# A nanobody against a Parabacteroides DUF4248 protein

The binder, a nanobody, covers a mostly helical surface of a DUF4248 domain-containing protein from Parabacteroides. Aromatic and aliphatic side chains share this surface with several charged ones.

Target sequence: MTYNNENGTIRPRTFSNLELGCLYCPHLTPAMASRRLKEWIIYNPTLVEMLKESGWNPRNRIYTPHQVACIFKILGEP

Starting binder: QVQLVESGGGLVQTGDSLRLSCAASGRTLSSFVMGWFRQAPGKERELVAAISWNRGGTYYADFAKGRFTISRDNAKNMLYLRMSSLKPEDTAVYYCAATDISPFRRGRPPDVYWGQGTQVTVSS

The two are predicted to dock like this:
Amino acid sequence: MTYNNENGTIRPRTFSNLELGCLYCPHLTPAMASRRLKEWIIYNPTLVEMLKESGWNPRNRIYTPHQVACIFKILGEP
Amino acid sequence: QVQLVESGGGLVQTGDSLRLSCAASGRTLSSFVMGWFRQAPGKERELVAAISWNRGGTYYADFAKGRFTISRDNAKNMLYLRMSSLKPEDTAVYYCAATDISPFRRGRPPDVYWGQGTQVTVSS
């Protein structure tokens, strides 16, 4: 998945880690983008704790709209 | 390469207010996400509040909403936590944490820095 954010704001909605990874890292293969995003999340203690409060765990591959909003708030929009 | 020093903790009574400060040195924090964590004896460290330096968005844990306020002063490289309506269950060591997300550009994990902590004790 490729995203051009020049004029667009991505609104929080359900995303897979793969989809969201591709938005953050459009220059990587989908597999690498997915790994890269997960790494950015799990090594960010603030973001991990925000996500866990909503019931997320590191094995989840899908983010709820709320969890996506947390990711955007901490990492910035893609 | 970033050092964080917390201050402002102490012994207070139920219902009191207290302001914690976190002084950052070593570099500018513009690419950082800052947070306050706390750890009570025998419990896991938990997030209290966070602020995105570059976007200004804030987050509060449920127990902190309406009672605590996180803020920052970019010119002084200071992070603050104003705590009001303190309760005995707020007793903990409070830590400042800084996560540098700028390494993301180079495909590297974020750099994370922790302060030494400041004790807050709330008596009944």
């Amino acid at each position: 998945m490729t995203y051009n954010n020049e004029n667009g704001t991505i609104r929080p909605r359900t995303f897979s880690n793969l989809e969201l990874g591709c938005l953050y890292c459009p220059h990587l293969t989908p597999a690498m983008a997915s790994r890269r995003l997960k790494e950015w999340i799990i090594y960010n203690p603030t973001l991990v704790e925000m996500l866990k409060e909503s019931g997320w765990n590191p094995r989840n591959r899908i983010y709820t709209p709320h969890q996506v909003a947390c990711i955007f708030k901490i990492l910035g929009e893609p | 390469q970033v050092q964080l020093v917390e201050s402002g903790g102490g012994l207070v009574q139920t219902g009191d207010s207290l302001r914690l400060s976190c002084a950052a040195s070593g570099r500018t924090l513009s690419s950082f996400v800052m947070g306050w964590f706390r750890q009570a004896p025998g419990k896991e460290r938990e997030l209290v509040a966070a602020i995105s330096w570059n976007r200004g968005g804030t987050y509060y844990a449920d127990f902190a909403k309406g009672r605590f306020t996180i803020s920052r002063d970019n010119a002084k490289n200071m992070l603050y936590l104003r705590m009001s309506s303190l309760k005995p269950e707020d007793t903990a060591v409070y830590y400042c944490a800084a996560t540098d997300i700028s390494p993301f550009r180079r495909g590297r994990p974020p750099d994370v820095y922790w302060g030494q902590g400041t004790q807050v004790t709330v008596s009944s």

Every structure and binding outcome here is a computed prediction, not a measurement. Residues are numbered sequentially along each chain, not by an antibody scheme. All substitutions are in the binder, and each mutant is built from the running best, initially the starting design.

## 1. Thr58→Asp, Tyr59→Ser, Thr99→Val, Phe104→Leu

With these CDR2 and CDR3 substitutions, the binder is predicted to bind far more weakly than the running best. Originally, Tyr59 lies against target Met50 and hydrogen-bonds to Glu53, while Thr58, Thr99 and Phe104 meet target Lys73, Asn44 and Trp40, respectively. The mutant cannot be placed reliably, so lost aromatic packing is only a possible cause.

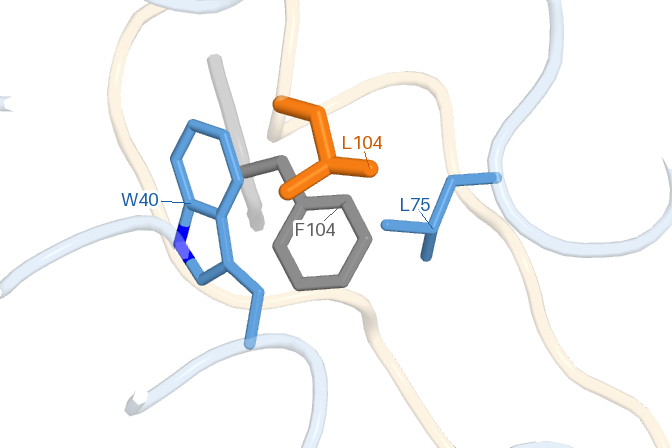
Phe104→Leu near target Trp40 and Leu75, with the old side chain gray, the new one orange and target residues blue. Throughout, dashed lines are the polar contacts of just the one model drawn; only those that persist from model to model count as bonds in the text.

## 2. Gly35→Tyr, Thr58→Val, Tyr59→Leu, Phe104→Ile

These substitutions, spanning all three CDRs, greatly reduce predicted affinity. Leucine cannot supply Tyr59's hydrogen bond to target Glu53, and tyrosine adds bulk where Gly35 has no stable contact. No dependable complex emerges to show which matters.

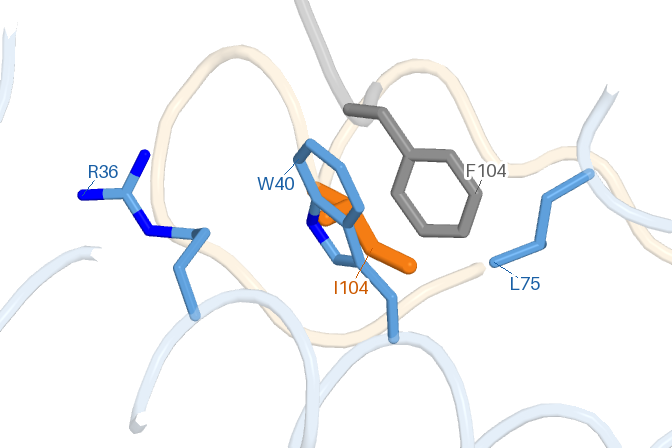
Phe104→Ile, overlaid on the earlier pose, with target Arg36, Trp40 and Leu75.

## 3. Ser52→Thr, Tyr59→Lys

This CDR2 mutant is expected to show far weaker binding than the running best. Ser52 only grazes target Lys73, whereas Tyr59 engages target Met50 and Glu53. Lysine might seem a good partner for glutamate, but it lacks the ring's flat packing surface. The mutant's placement is too uncertain to confirm that explanation.

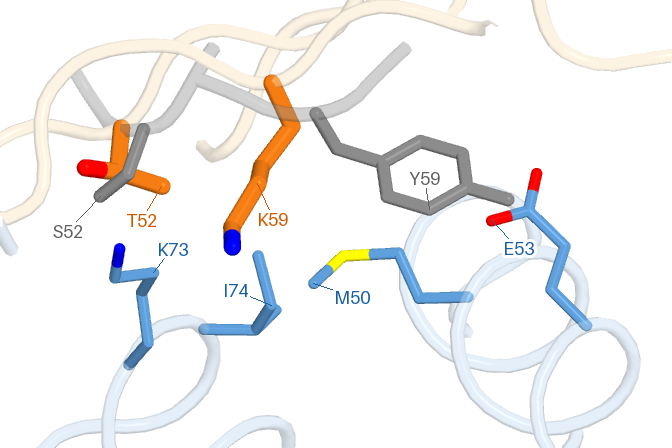
Tyr59→Lys and Ser52→Thr with target Met50, Glu53, Lys73 and Ile74.

## 4. Gly57→Phe

In the modeled complex, Gly57→Phe in CDR2 is an affinity-enhancing change. Glycine makes no lasting contact, but the new ring rests against target Lys73 and Ile74, and binder Arg55 gains hydrogen bonds to their backbone. The ring probably covers available nonpolar surface, including the lysine's hydrocarbon stem, and may steady the loop. This mutant becomes the running best.

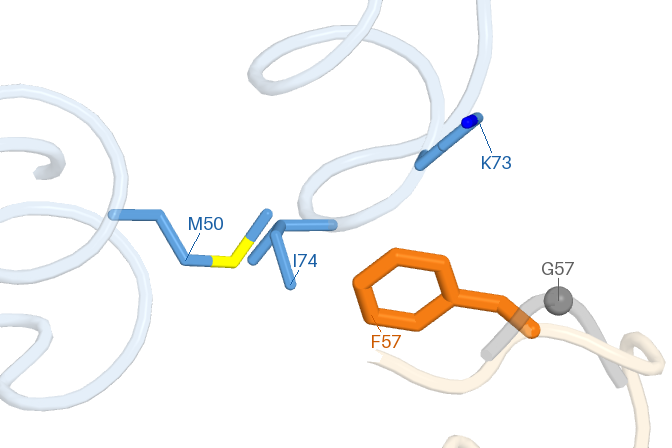
Gly57→Phe with target Met50, Lys73 and Ile74.

## 5. Tyr59→Trp, Pro110→Val

This binder is predicted to bind more weakly than the running best. Trp59 touches target Met50 and Glu53 but lacks tyrosine's hydrogen bond. In CDR3, Val110 keeps proline's contact with target Tyr43 but not Trp40, which also loses binder Ile101 and Pro103. Either loss may outweigh the contact gained between binder Thr99 and target Asn44.

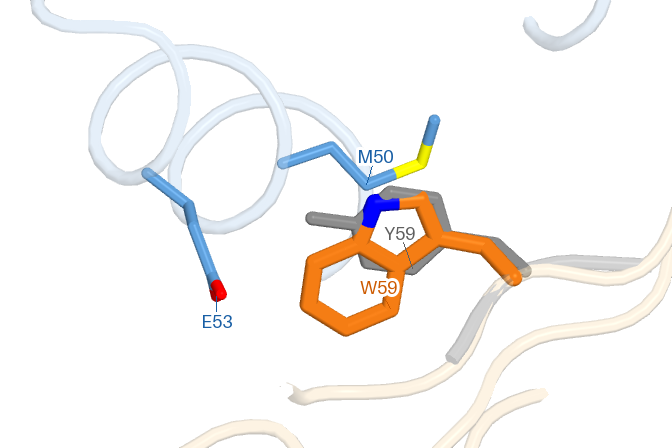
Tyr59→Trp with target Met50 and Glu53.

## 6. Leu29→Ile, Asn54→Ser, Arg106→Gly, Arg108→Leu

These substitutions across the three CDRs sharply reduce computed affinity. Of the original residues, only Arg108 holds the target steadily, through a backbone hydrogen bond to Trp40. The mutant has no trustworthy placement, and the contacts do not explain so large a decline.

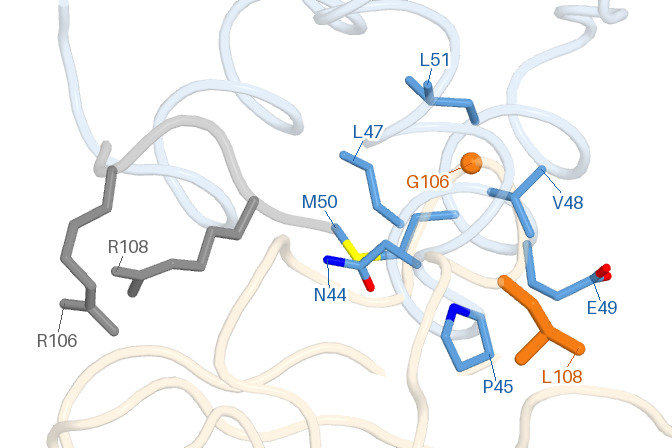
Arg106→Gly and Arg108→Leu, overlaid on the earlier pose, with target residues including Asn44, Pro45 and Glu49.

## 7. Val33→Ile, Asp100→Asn, Phe104→Trp, Arg108→Val

Much weaker binding is expected from this mutant. In the running best, Val33 in CDR1 touches target Thr46 and Ile74, and Phe104 nestles among target Tyr24, Arg36, Trp40 and Leu75. Tryptophan may be too large there, but the mutant's position is unresolved and the other substitutions could equally be responsible.

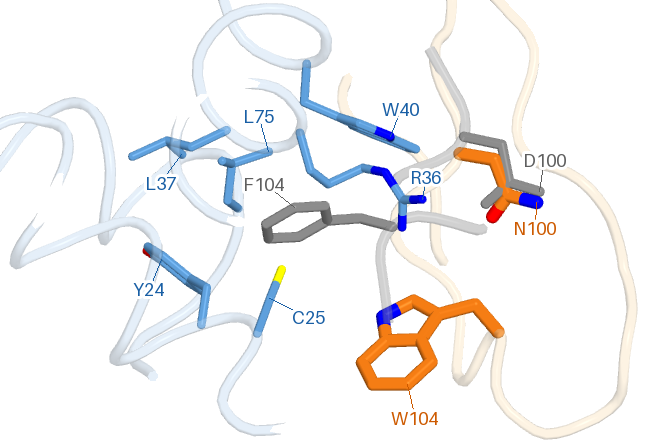
Phe104→Trp and Asp100→Asn, overlaid on the earlier pose, with target Tyr24, Arg36, Trp40 and Leu75.

## 8. Phe104→Leu, Arg105→Ile

This CDR3 pair is modeled as an affinity-reducing change. Leu104 retains target Trp40 and Leu75 but not Tyr24 or Arg36. Ile105 gives up arginine's packing against target Tyr24 and its hydrogen bond to the Glu77 backbone. Binder Ile101 and Pro103 also leave target Trp40, suggesting a looser loop despite some gains elsewhere.

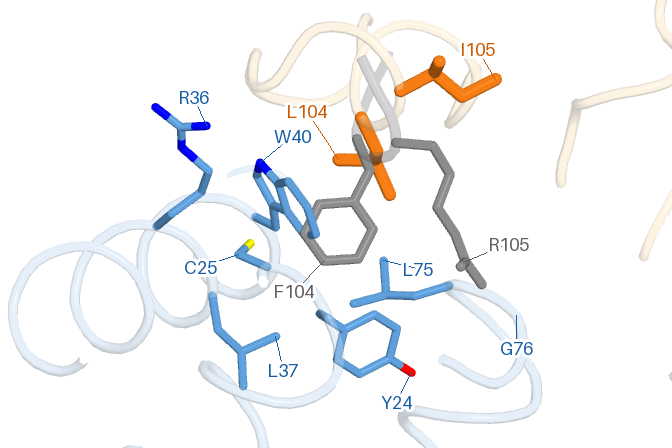
Phe104→Leu and Arg105→Ile with target Tyr24, Arg36, Trp40 and Leu75.

## 9. Asp100→Asn, Ile101→Leu, Ser102→Pro, Phe104→Leu

This CDR3 mutant is predicted to bind far more weakly than the running best. Leu101 trades target Trp40 for Ile74, while Pro102 and Leu104 both touch Trp40. Binder Arg55 loses its hydrogen bond to the backbone of target Ile74. These exchanges hardly explain the size of the drop; proline's rigidity or the lost aspartate may disfavor the loop's bound shape.

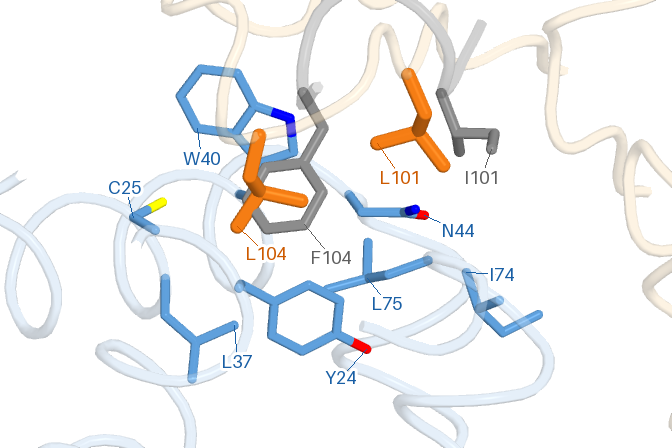
Phe104→Leu and Ile101→Leu with target Tyr24, Trp40, Ile74 and Leu75.

## 10. Thr28→Ser, Val33→Leu, Ile101→Leu, Phe104→Ile

Together, these CDR1 and CDR3 substitutions enhance predicted affinity. Position 28 stays off the interface, and Leu33 keeps valine's partners, target Thr46 and Ile74. Leu101 shifts from target Trp40 and Leu75 to Ile74, and Ile104 retains only Trp40. Binder Phe37 and Pro109 gain packing against target Thr46 and Tyr43, respectively, so the overall seating may improve. No single substitution can take the credit, and all four enter the running best.

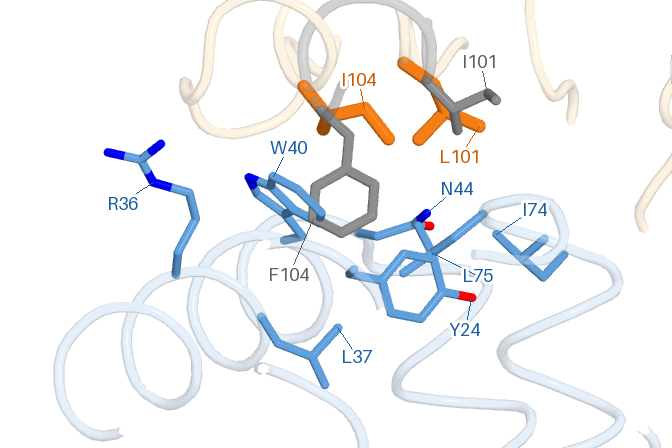
Phe104→Ile and Ile101→Leu with target Tyr24, Trp40, Ile74 and Leu75.

## 11. Leu33→Ile, Arg55→Lys, Tyr59→Phe, Leu101→Phe

This mutant is expected to show far weaker binding than the running best. It reshapes both leucines that meet target Ile74, replaces the arginine that bonds to the backbone of target Lys73 and Leu75, and removes the hydroxyl facing target Glu53. Modest changes may add up, though no reliable complex shows how.

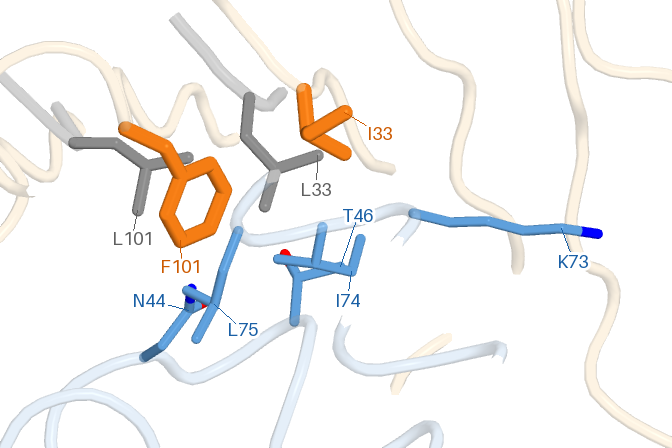
Leu101→Phe and Leu33→Ile with target Thr46, Ile74 and Leu75.

## 12. Tyr59→Phe, Ile104→Pro, Gly107→Arg, Pro110→Leu

In the computed complex, this combination is a strongly affinity-reducing change. Phe59 keeps target Met50 but cannot hydrogen-bond to Glu53. In CDR3, positions 104 and 110 lose their packing against target Trp40, and Leu110 only brushes Tyr43 and Asn44. Arg107 lands beside target Arg36, probably adding charge repulsion.

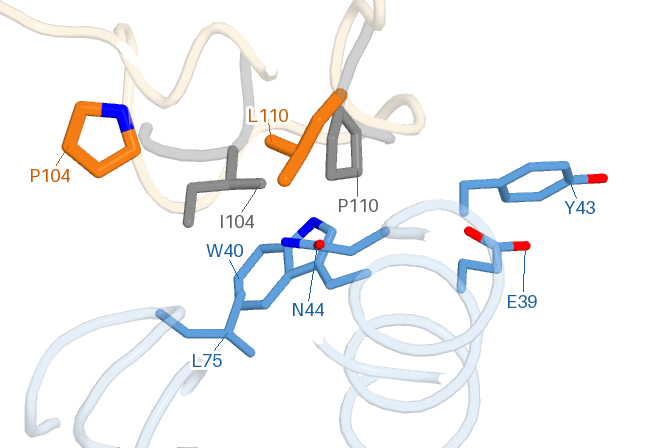
Pro110→Leu and Ile104→Pro with target Trp40, Tyr43 and Asn44.

## 13. Leu33→Arg, Gly107→Ser

This binder is predicted to bind much more weakly than the running best. Leu33 lies against target Thr46 and Ile74, while Gly107 merely skims target Arg36 and Trp40. Burying a charge at position 33 is a plausible cost, but the mutant cannot be positioned with confidence.

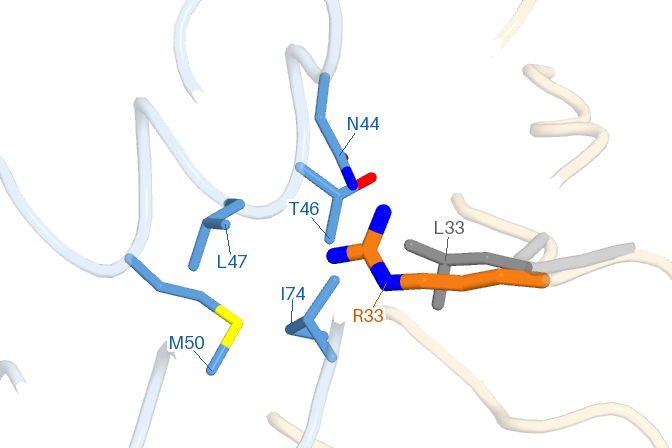
Leu33→Arg, overlaid on the earlier pose, with target Thr46, Met50 and Ile74.

## 14. Pro103→Gly, Pro109→Arg

These CDR3 substitutions enhance modeled affinity. Arg109 preserves proline's packing against target Tyr43, hydrogen-bonds to it, and forms a salt bridge with target Glu39. A backbone hydrogen bond to target Trp40 passes from binder Arg108 to Ile104. The new polar contacts may help, but so may the flexibility of Gly103, although neither residue at that position holds the target. Both substitutions join the running best.

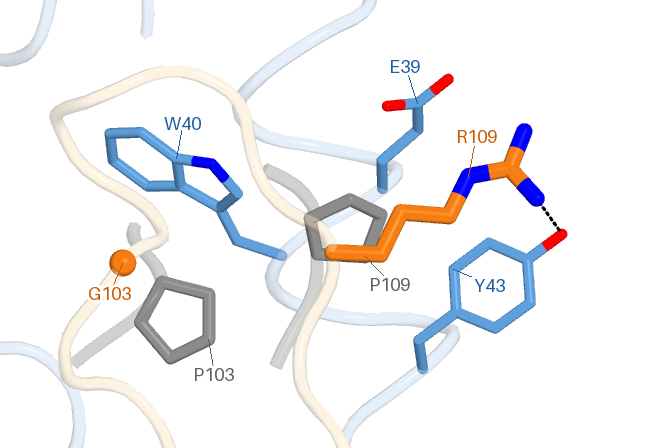
Pro109→Arg and Pro103→Gly with target Glu39, Trp40 and Tyr43.

## 15. Arg108→Asn

The Arg108→Asn mutant is expected to bind on par with the running best. Either residue at this CDR3 position only grazes target Trp40, suggesting that the side chain contributes little here. Binder Pro110 gains contact with target Asn44 without evident benefit, and Arg108 stays.

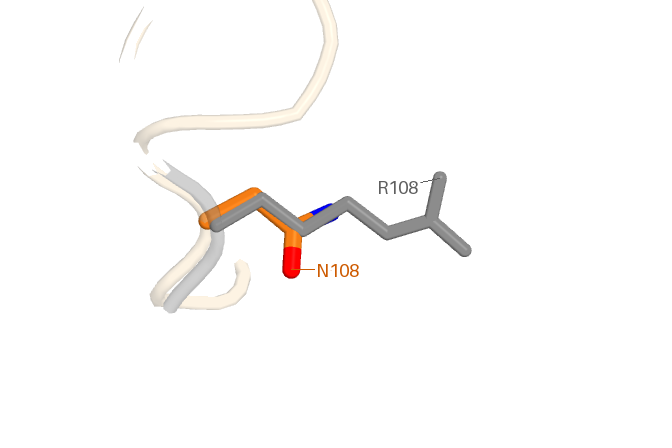
Arg108→Asn, with no target residue near enough to draw.

## 16. Arg109→Lys

Arg109→Lys in CDR3 is predicted to be an affinity-neutral change. Lysine lies against target Glu39 and Tyr43 without arginine's salt bridge or hydrogen bond. Those particular bonds therefore seem dispensable, and a long, positive side chain may suffice. The running best keeps Arg109.

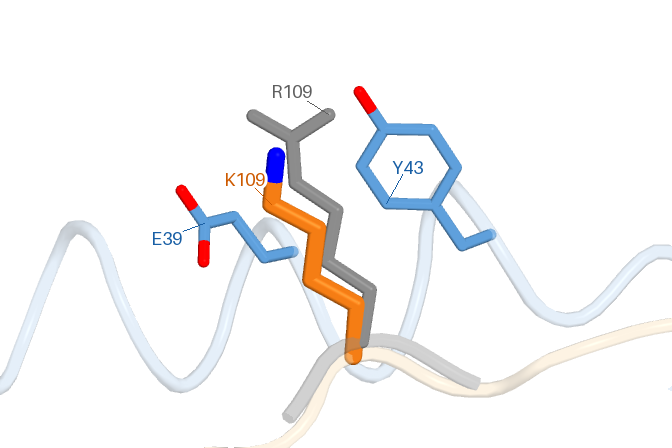
Arg109→Lys with target Glu39 and Tyr43.

## What the target wants from a binder

The overall best is mutant 14, predicted to bind far more strongly than the start. It carries Thr28→Ser, Val33→Leu, Gly57→Phe, Ile101→Leu, Pro103→Gly, Phe104→Ile and Pro109→Arg.

Final binder: QVQLVESGGGLVQTGDSLRLSCAASGRSLSSFLMGWFRQAPGKERELVAAISWNRGFTYYADFAKGRFTISRDNAKNMLYLRMSSLKPEDTAVYYCAATDLSGIRRGRRPDVYWGQGTQVTVSS

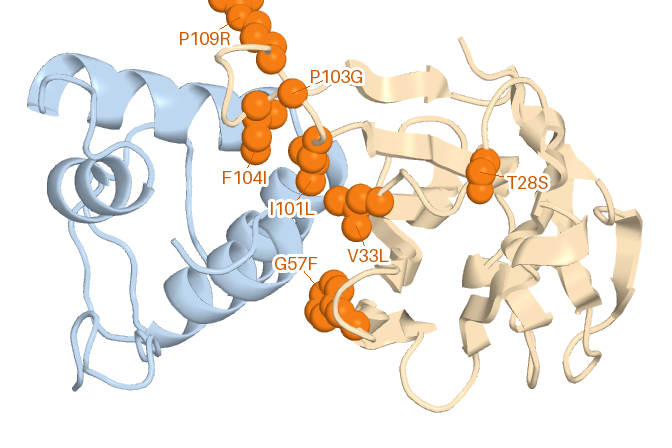
The final complex, with the target pale blue, the binder pale orange and side chains that differ from the start as orange spheres.

The predictions favor nonpolar cover over target Thr46, Met50, Ile74 and Leu75, supplied by binder Leu33, Phe57 and Leu101. The ring at 57 has the clearest support, since it helps as a lone substitution. Framework Phe37, Leu47 and Trp114, with Val112 in CDR3, extend the packing around target Pro45 and Thr46, though none is varied.

Around target Trp40 and Tyr43, the favored binder has a hydrophobic isoleucine at 104, arginine at 105, proline at 110 and a long, positive side chain at 109, near target Glu39. At binder position 59, tyrosine offers both a ring for target Met50 and a hydroxyl for Glu53.

The predictions argue against replacing binder Tyr59 or Pro110, putting a charge at 33, or bringing a positive residue beside target Arg36. Each warning rests on mutants with several substitutions, so each remains an inference.